Student: How does a small protein grip a surface made mostly of histidines, glutamines and charged side chains, with little that is nonpolar? Water already suits such groups, so a binder must repay them for any water it displaces. The surface belongs to a DUF2267 domain-containing protein from Actinomycetes.

The target sequence is: MQEHEFVSAVQQSARIPDHEHAVQAIRATLMVLGQRLSTEAADLAAQLPGELADAVPTDGSVERFDLAEFYRRVAEAEGQGCTPEQARQHARAVTAALREAVGAEYLRVLDQLPADYGDLTHTENAQH

The starting minibinder is: MKIIDAKESVKQDEDGNWVAIYLYLLEGEEEPNPLDIPGFKTKKEAEKMMKEFAKQMEAYYNR

Predicted structure:
């Protein structure tokens, strides 16, 4: 899968017309995922084309936080007035795209997330 | 690379919501890329979002 195809999938699901804004949403989500899971997030991101893997922190530290804080951190990392609800929409679009792009590695990440992260990882009920 | 052709359309899904469809072909590729944006309550909303996508995609690729 080429980088523009992955970014396009996020643009579609999140309804982000601006390509660079979609890249910002992807990078923000990967960064926060790396804060929560470190190595598994880095391995997942490494399956993606282009420079997207660079968003994952390299310091190896792992932070524990709930899903509400996950979305708040994504909003803060994305910037440009992004709200936590917008960040939720963006992050769910990114995980849906990851599921399609890297399937098996995505499933391994699911095994590492707490049960309260279901809203992030189970996108069947997402409004489109 | 540049967008050398594009097709815009809309359709309804099984729930009656509108889906904006933007099919675009990049220079040097053999197959067009689909861009489907679901979940609009009206046809007009889907068409408006599709026009914004077309504008932003051209600004990015054809700069």
């Amino acid at each position: 899968m080429q980088e523009h195809e992955f970014v396009s999938a996020v643009q579609q699901s999140a309804r982000i017309p601006d390509h660079e804004h979609a890249v910002q949403a992807i990078r923000a989500t990967l960064m926060v995922l790396g804060q929560r899971l470190s190595t598994e997030a880095a391995d997942l991101a490494a399956q993606l084309p282009g420079e997207l893997a660079d968003a994952v922190p390299t310091d190896g530290s792992v932070e524990r936080f709930d899903l509400a804080e996950f979305y708040r951190r994504v909003a803060e990392a994305e910037g440009q007035g992004c709200t936590p609800e917008q960040a939720r929409q963006h992050a769910r679009a990114v995980t849906a795209a990851l599921r399609e792009a890297v399937g098996a590695e995505y499933l391994r990440v699911l095994d590492q997330l707490p049960a309260d992260y279901g809203d992030l990882t189970h996108t069947e009920n997402a409004q489109h | 690379m540049k967008i050398i052709d594009a097709k815009e359309s809309v359709k309804q899904d099984e729930d009656g919501n509108w889906v904006a469809i933007y099919l675009y072909l990049l220079e040097g590729e053999e197959e067009p890329n689909p861009l489907d944006i679901p979940g609009f309550k009206t046809k007009k909303e889907a068409e408006k979002m599709m026009k914004e996508f077309a504008k932003q995609m051209e600004a990015y690729y054809n700069r």

Tutor: Every structure and outcome we discuss is a prediction, and none rests on a binding measurement. The starting binder has no reliable placement on the target. Each round makes swaps in the working design, the best so far, and is judged against it.

Student: What comes of Q56Y and Y60L, in the binder's helix?

Tutor: The modelled interaction gets weaker. One position gains an aromatic ring and the other loses one, but neither design docks convincingly, so contacts cannot explain the result.

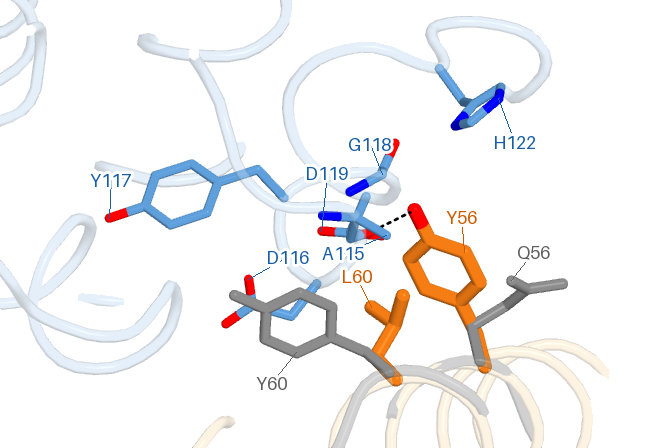
Q56Y and Y60L near target A115 to D119 and H122, with the old binder laid onto the new pose, old side chains gray, new ones orange and target residues blue. These views use one predicted model apiece and draw its polar contacts as dashes; the description keeps to bonds found in a majority of the models.

Student: And P38Q with G39Q, in the binder's third strand?

Tutor: That pair is inferior by the score. Replacing rigid proline and flexible glycine changes which shapes the backbone prefers, though without a trustworthy pose that is only a possible cause.

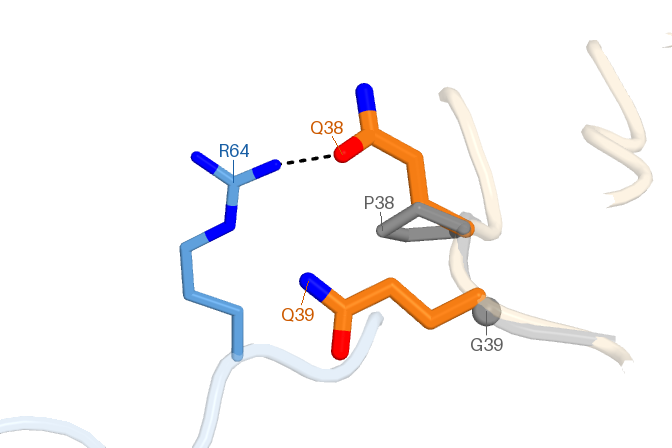
P38Q and G39Q near target R64, with the old binder laid onto the new pose.

Student: What about D36Y and F40L in the same strand?

Tutor: The score is about level. An acid becomes aromatic and an aromatic becomes aliphatic, yet the placement stays uncertain. We keep the starting design.

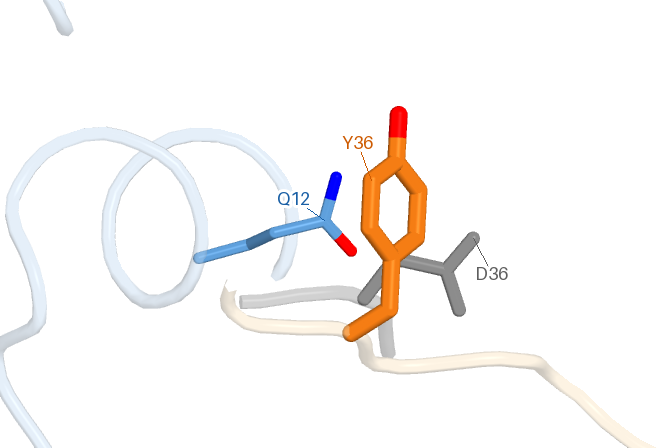
D36Y beside target Q12.

Student: How do N33S and G39I fare?

Tutor: They weaken the modelled interaction. Both lie in the third strand, and again no dependable contacts emerge. Both variants replacing binder G39 do worse, but each carries another swap, so glycine's part is unresolved.

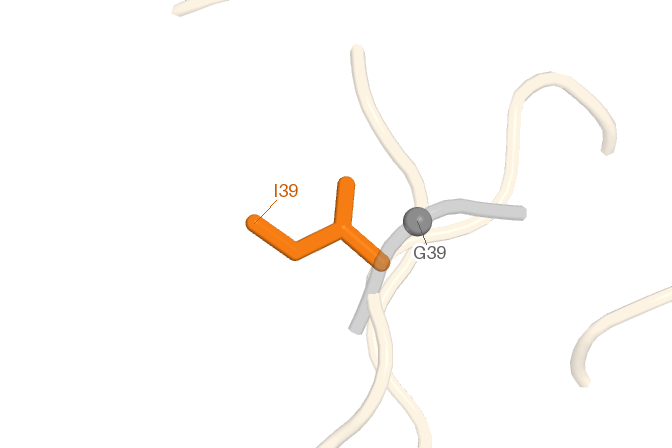
G39I, with the old binder laid onto the new pose and no target residue near enough to draw.

Student: Suppose D36T in the strand goes with M49I in the helix?

Tutor: The result is inferior by the score, and the start remains our working design. Both new side chains branch close to the backbone, but the docking is too doubtful to show whether that matters.

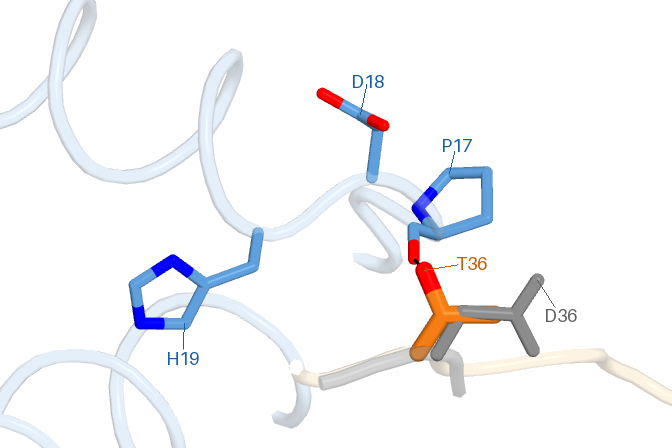
D36T near target P17, D18 and H19, with the old binder laid onto the new pose.

Student: What does I37M do alone?

Tutor: The modelled interaction gets stronger, and this becomes the working design. The binder now has a credible pose, with M37 in its third strand resting against target Q12. Methionine is longer and more flexible than isoleucine, which may help it fit along the carbon portion of a polar side chain.

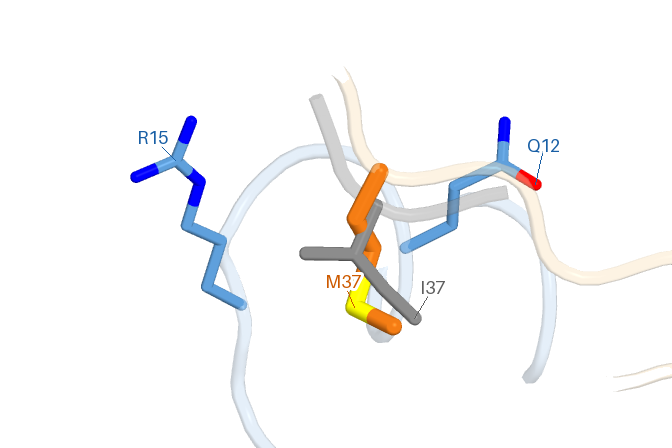
I37M with target Q12 and R15.

Student: From there, what follows from L26F, D36E and F53L?

Tutor: The design is far superior by the score, so all three carry forward. In the binder's second strand, F26 lies against target H4, as leucine did. E36 retains the backbone hydrogen bond to target Q12. In the helix, F53 touched target Q11, R15, I16 and P17, whereas L53 touches only P17.

Elsewhere, binder Y24 gains packing and hydrogen bonds with target H4, including one to its backbone, while binder M1 leaves H4 and binder F40 loses its packing against target R15. Perhaps a smaller residue at 53 lets the binder settle toward H4, but no single swap can take the credit.

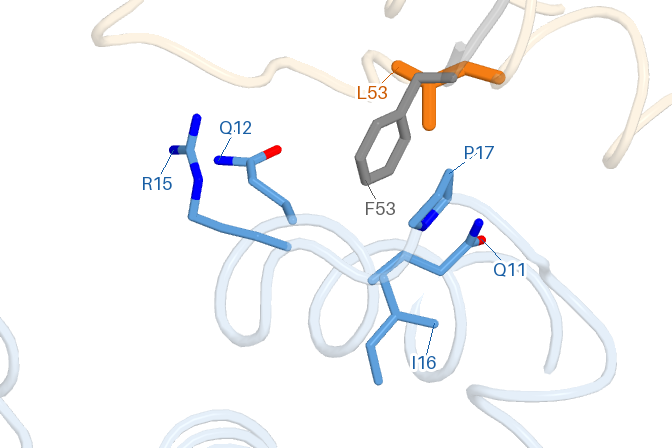
F53L with target Q11, Q12, R15, I16 and P17.

Student: What happens with F26I and M57A?

Tutor: The modelled interaction becomes much weaker. Binder F26 lay against target H4, and M57 in the helix against target H19. With both made smaller, the binder has no reliable placement, possibly because it covers those histidine rings less well.

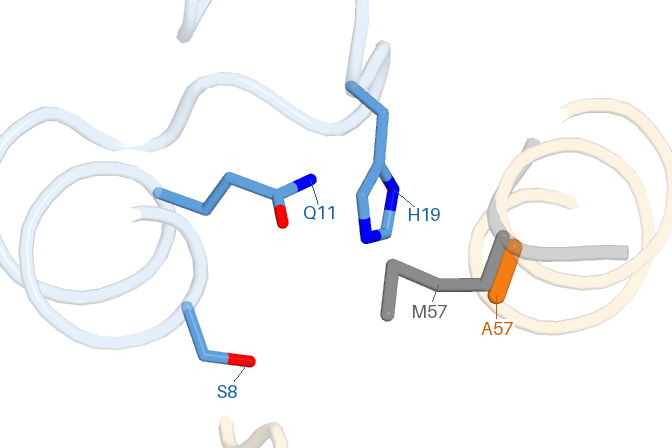
M57A with target S8, Q11 and H19.

Student: And M57S by itself?

Tutor: It is far inferior by the score, and the pose becomes uncertain. This round isolates binder position 57. Serine is short and polar, so it probably cannot replace the nonpolar surface that methionine offers target H19.

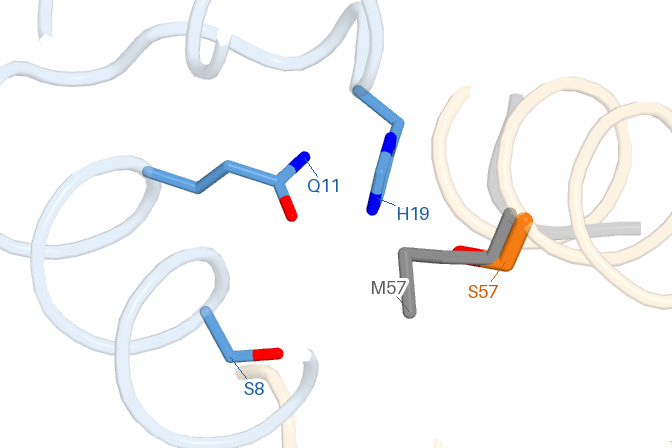
M57S with target S8, Q11 and H19.

Student: What if N33S is tried without a partner?

Tutor: The modelled interaction is essentially unchanged, and the swap is not kept. Binder N33 only grazes target H4, E5 and S8, and serine grazes H4 and E5. Such light contact seems to leave little at stake.

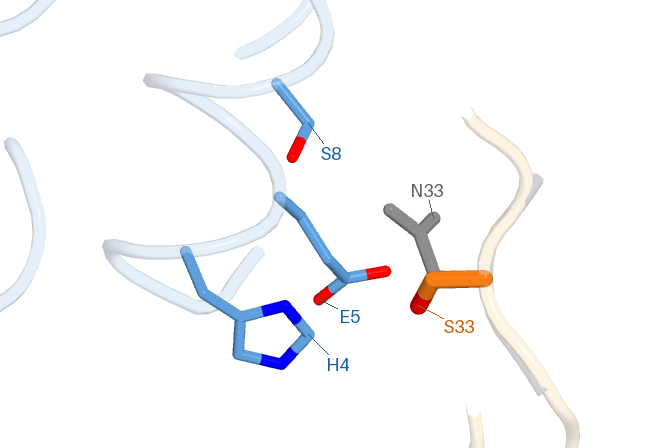
N33S with target H4, E5 and S8.

Student: How about E47K and Q56S, both in the helix?

Tutor: Together they are superior by the score and join the working design. Binder position 47 makes no lasting target contact with either charge. Q56 leaned on target P17 and D18, while S56 sits against D18 and hydrogen bonds to it and to the backbone of target H19. Binder E29 meanwhile loses its packing against target H4.

A small hydroxyl fitting close to the target loop is a plausible explanation, although the charge reversal at 47 could also contribute.

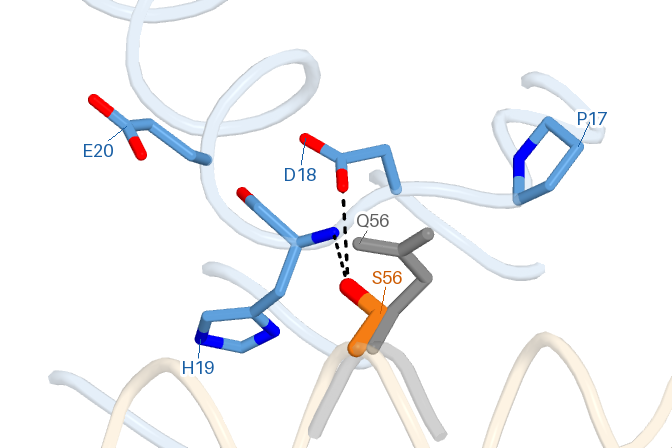
Q56S with target P17, D18, H19 and E20.

Student: Where do M37N and M57A lead?

Tutor: To a much weaker modelled interaction, with no dependable pose. In the working design, M37 spreads across target Q11, R15 and I16, and M57 meets target H19. A short amide and a methyl group probably cover those surfaces poorly. Since shortening 57 is already costly alone, the effect of M37N is unclear.

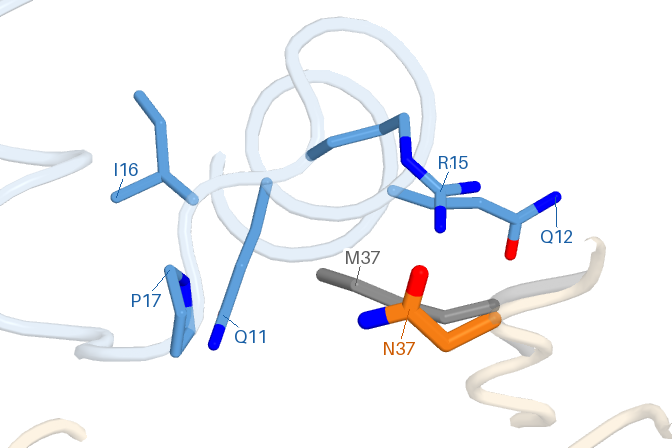
M37N with target Q11, Q12, R15, I16 and P17, the variant laid onto the earlier design's pose.

Student: What is the verdict on Y24F, F26L and S56E?

Tutor: Far inferior by the score. Binder Y24 lay against target H4 and hydrogen bonded to H4 and S8, but phenylalanine lacks the hydroxyl and merely brushes S8. L26 still meets H4. E56 touches target P17 and D18, giving up serine's hydrogen bonds and bringing a negative charge close to that of D18.

The binder also shifts: its M57 leaves target H19, its Y61 leaves H4, and its E29 moves away from the like charge of target E5. Lost hydrogen bonds and repulsion at D18 are both likely costs, though this round cannot separate them.

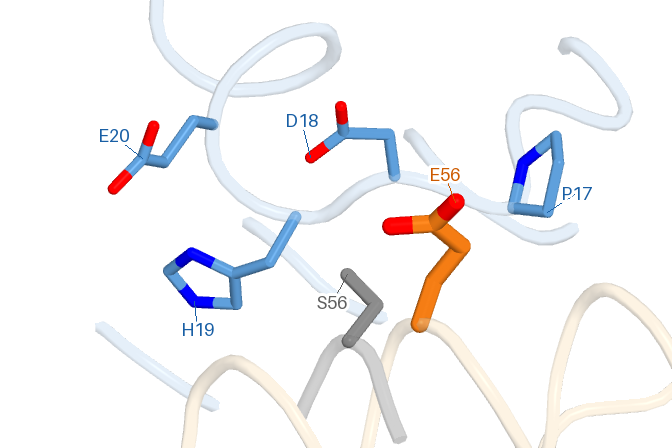
S56E with target P17, D18, H19 and E20.

Student: How does the binder respond to F40Y and L53H?

Tutor: Its modelled interaction weakens greatly, and its placement is no longer clear. F40 in the third strand only skimmed target R15, while L53 rested on target P17. Both swaps add polarity. Histidine may suit proline's nonpolar ring less well than leucine does, but the tyrosine could also be responsible.

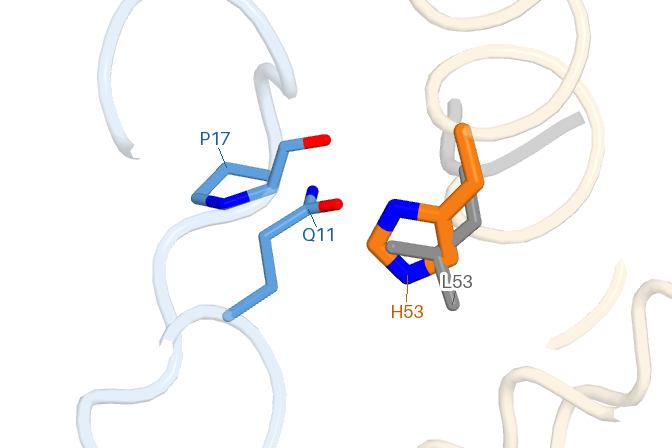
L53H with target Q11 and P17.

Student: What about the single helix swap E52I?

Tutor: By the score it is far inferior, and no convincing pose remains. Binder E52 hardly reaches target P17, so the contacts do not explain a drop this large. Isoleucine might disturb the helix or its surroundings, but that is conjecture.

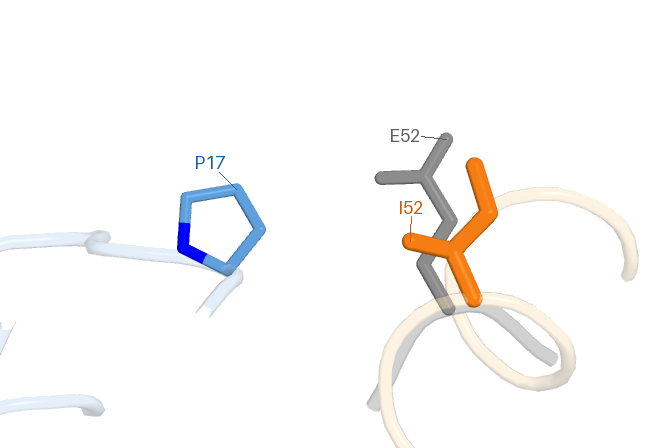
E52I near target P17, the variant laid onto the earlier design's pose.

Student: And P38E with Y60I?

Tutor: The modelled interaction gets much weaker, and the docking becomes doubtful. Binder P38 made a backbone hydrogen bond with target R15, and Y60 lay across target H19 and E20. Proline may hold the strand in shape for that bond, and isoleucine lacks tyrosine's broad face. Either loss could matter.

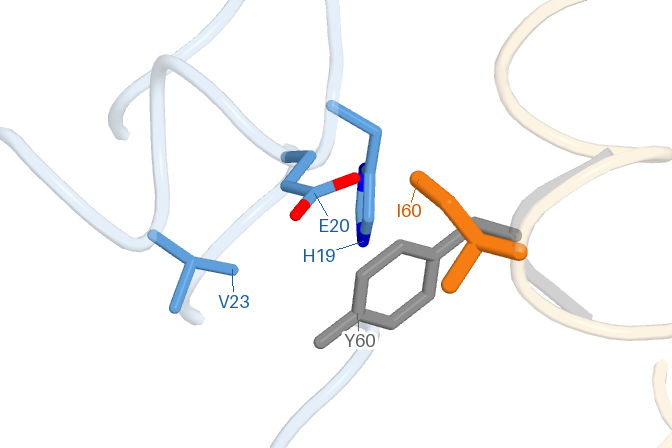
Y60I with target H19, E20 and V23, the variant laid onto the earlier design's pose.

Student: What do E29A, L35V and Y61A give?

Tutor: A design far inferior by the score, without a settled pose. E29, in a binder loop, hydrogen bonded to target H4 while sitting near the negative target E5. L35 in the third strand nestled against target Q11 and Q12. Y61 in the helix touched target H4 and H19 and hydrogen bonded to H19. Any relief of repulsion is apparently outweighed when all three side chains are trimmed.

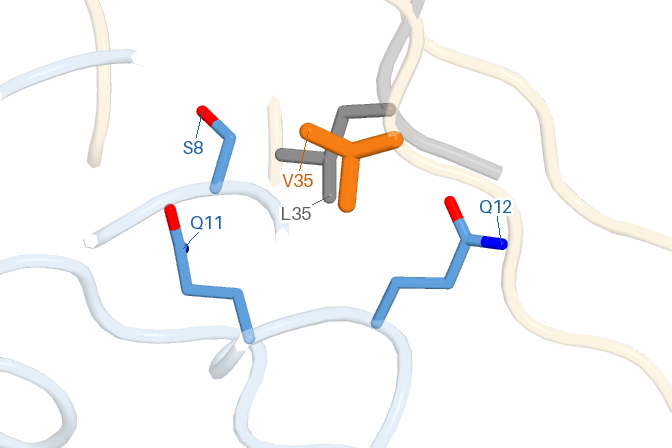
L35V with target S8, Q11 and Q12.

Student: How do L53M and Y61N compare with the working design?

Tutor: They leave the modelled interaction much weaker and the placement unreliable. Methionine keeps binder position 53 nonpolar, where leucine met target P17. Asparagine can hydrogen bond, but lacks the ring that Y61 set against target H4 and H19. That is the larger chemical change, though the pair does not isolate it.

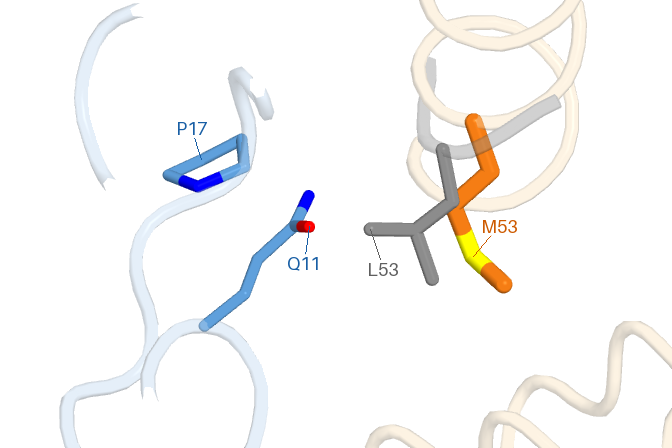
L53M with target Q11 and P17, the variant laid onto the earlier design's pose.

Student: What does Y61H do on its own?

Tutor: It too is far inferior by the score, with no trustworthy pose. Histidine is aromatic and can hydrogen bond, but it is smaller and more polar. Tyrosine's size and reach probably let it touch both target H4 and H19 while hydrogen bonding to H19.

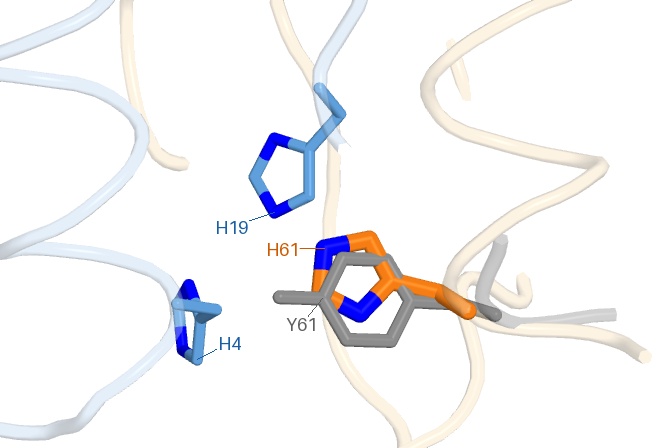
Y61H with target H4 and H19, the variant laid onto the earlier design's pose.

Student: Which design is best overall?

Tutor: The one carrying L26F, D36E, I37M, E47K, F53L and Q56S. It is far superior to the start by the score, and its interface is predicted with confidence.

Its sequence is: MKIIDAKESVKQDEDGNWVAIYLYLFEGEEEPNPLEMPGFKTKKEAKKMMKELAKSMEAYYNR

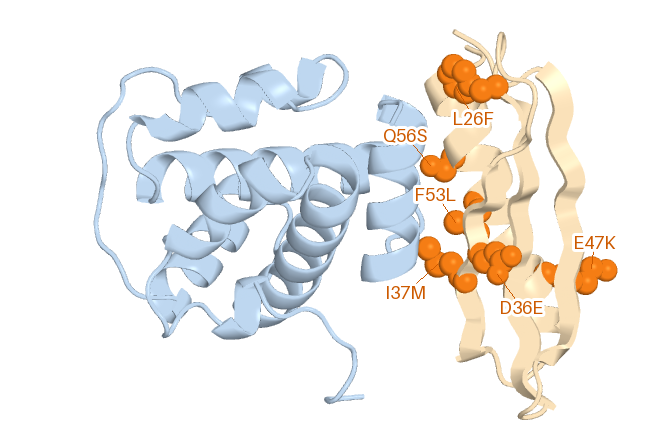
The whole final complex, with the target pale blue, the binder pale orange and side chains that differ from the start as orange spheres.

Student: So what does this target want from a binder?

Tutor: The predictions favor aromatic and flexible nonpolar side chains laid over its polar groups, supported by well-placed hydrogen bonds. Target H4 is met by binder Y24, F26 and Y61, with a hydrogen bond from E29, and target H19 by binder M57, Y60 and Y61. Along the binder's third strand, L35 and M37 cover target Q11, Q12, R15 and I16 between them, while E36 and P38 supply backbone hydrogen bonds. Target P17 takes the nonpolar binder residues M49 and L53, and target D18 pairs with the small hydroxyl of binder S56.

Single swaps give the clearest support for methionine at binder positions 37 and 57 and tyrosine at 61. They also favor glutamate over isoleucine at 52, for unclear reasons. The other preferences rest on grouped swaps or contacts alone. The predictions argue against shrinking the side chains that meet target H19 and, more tentatively, against removing the hydroxyl of binder Y24, making binder position 53 polar, or placing an acid beside target D18.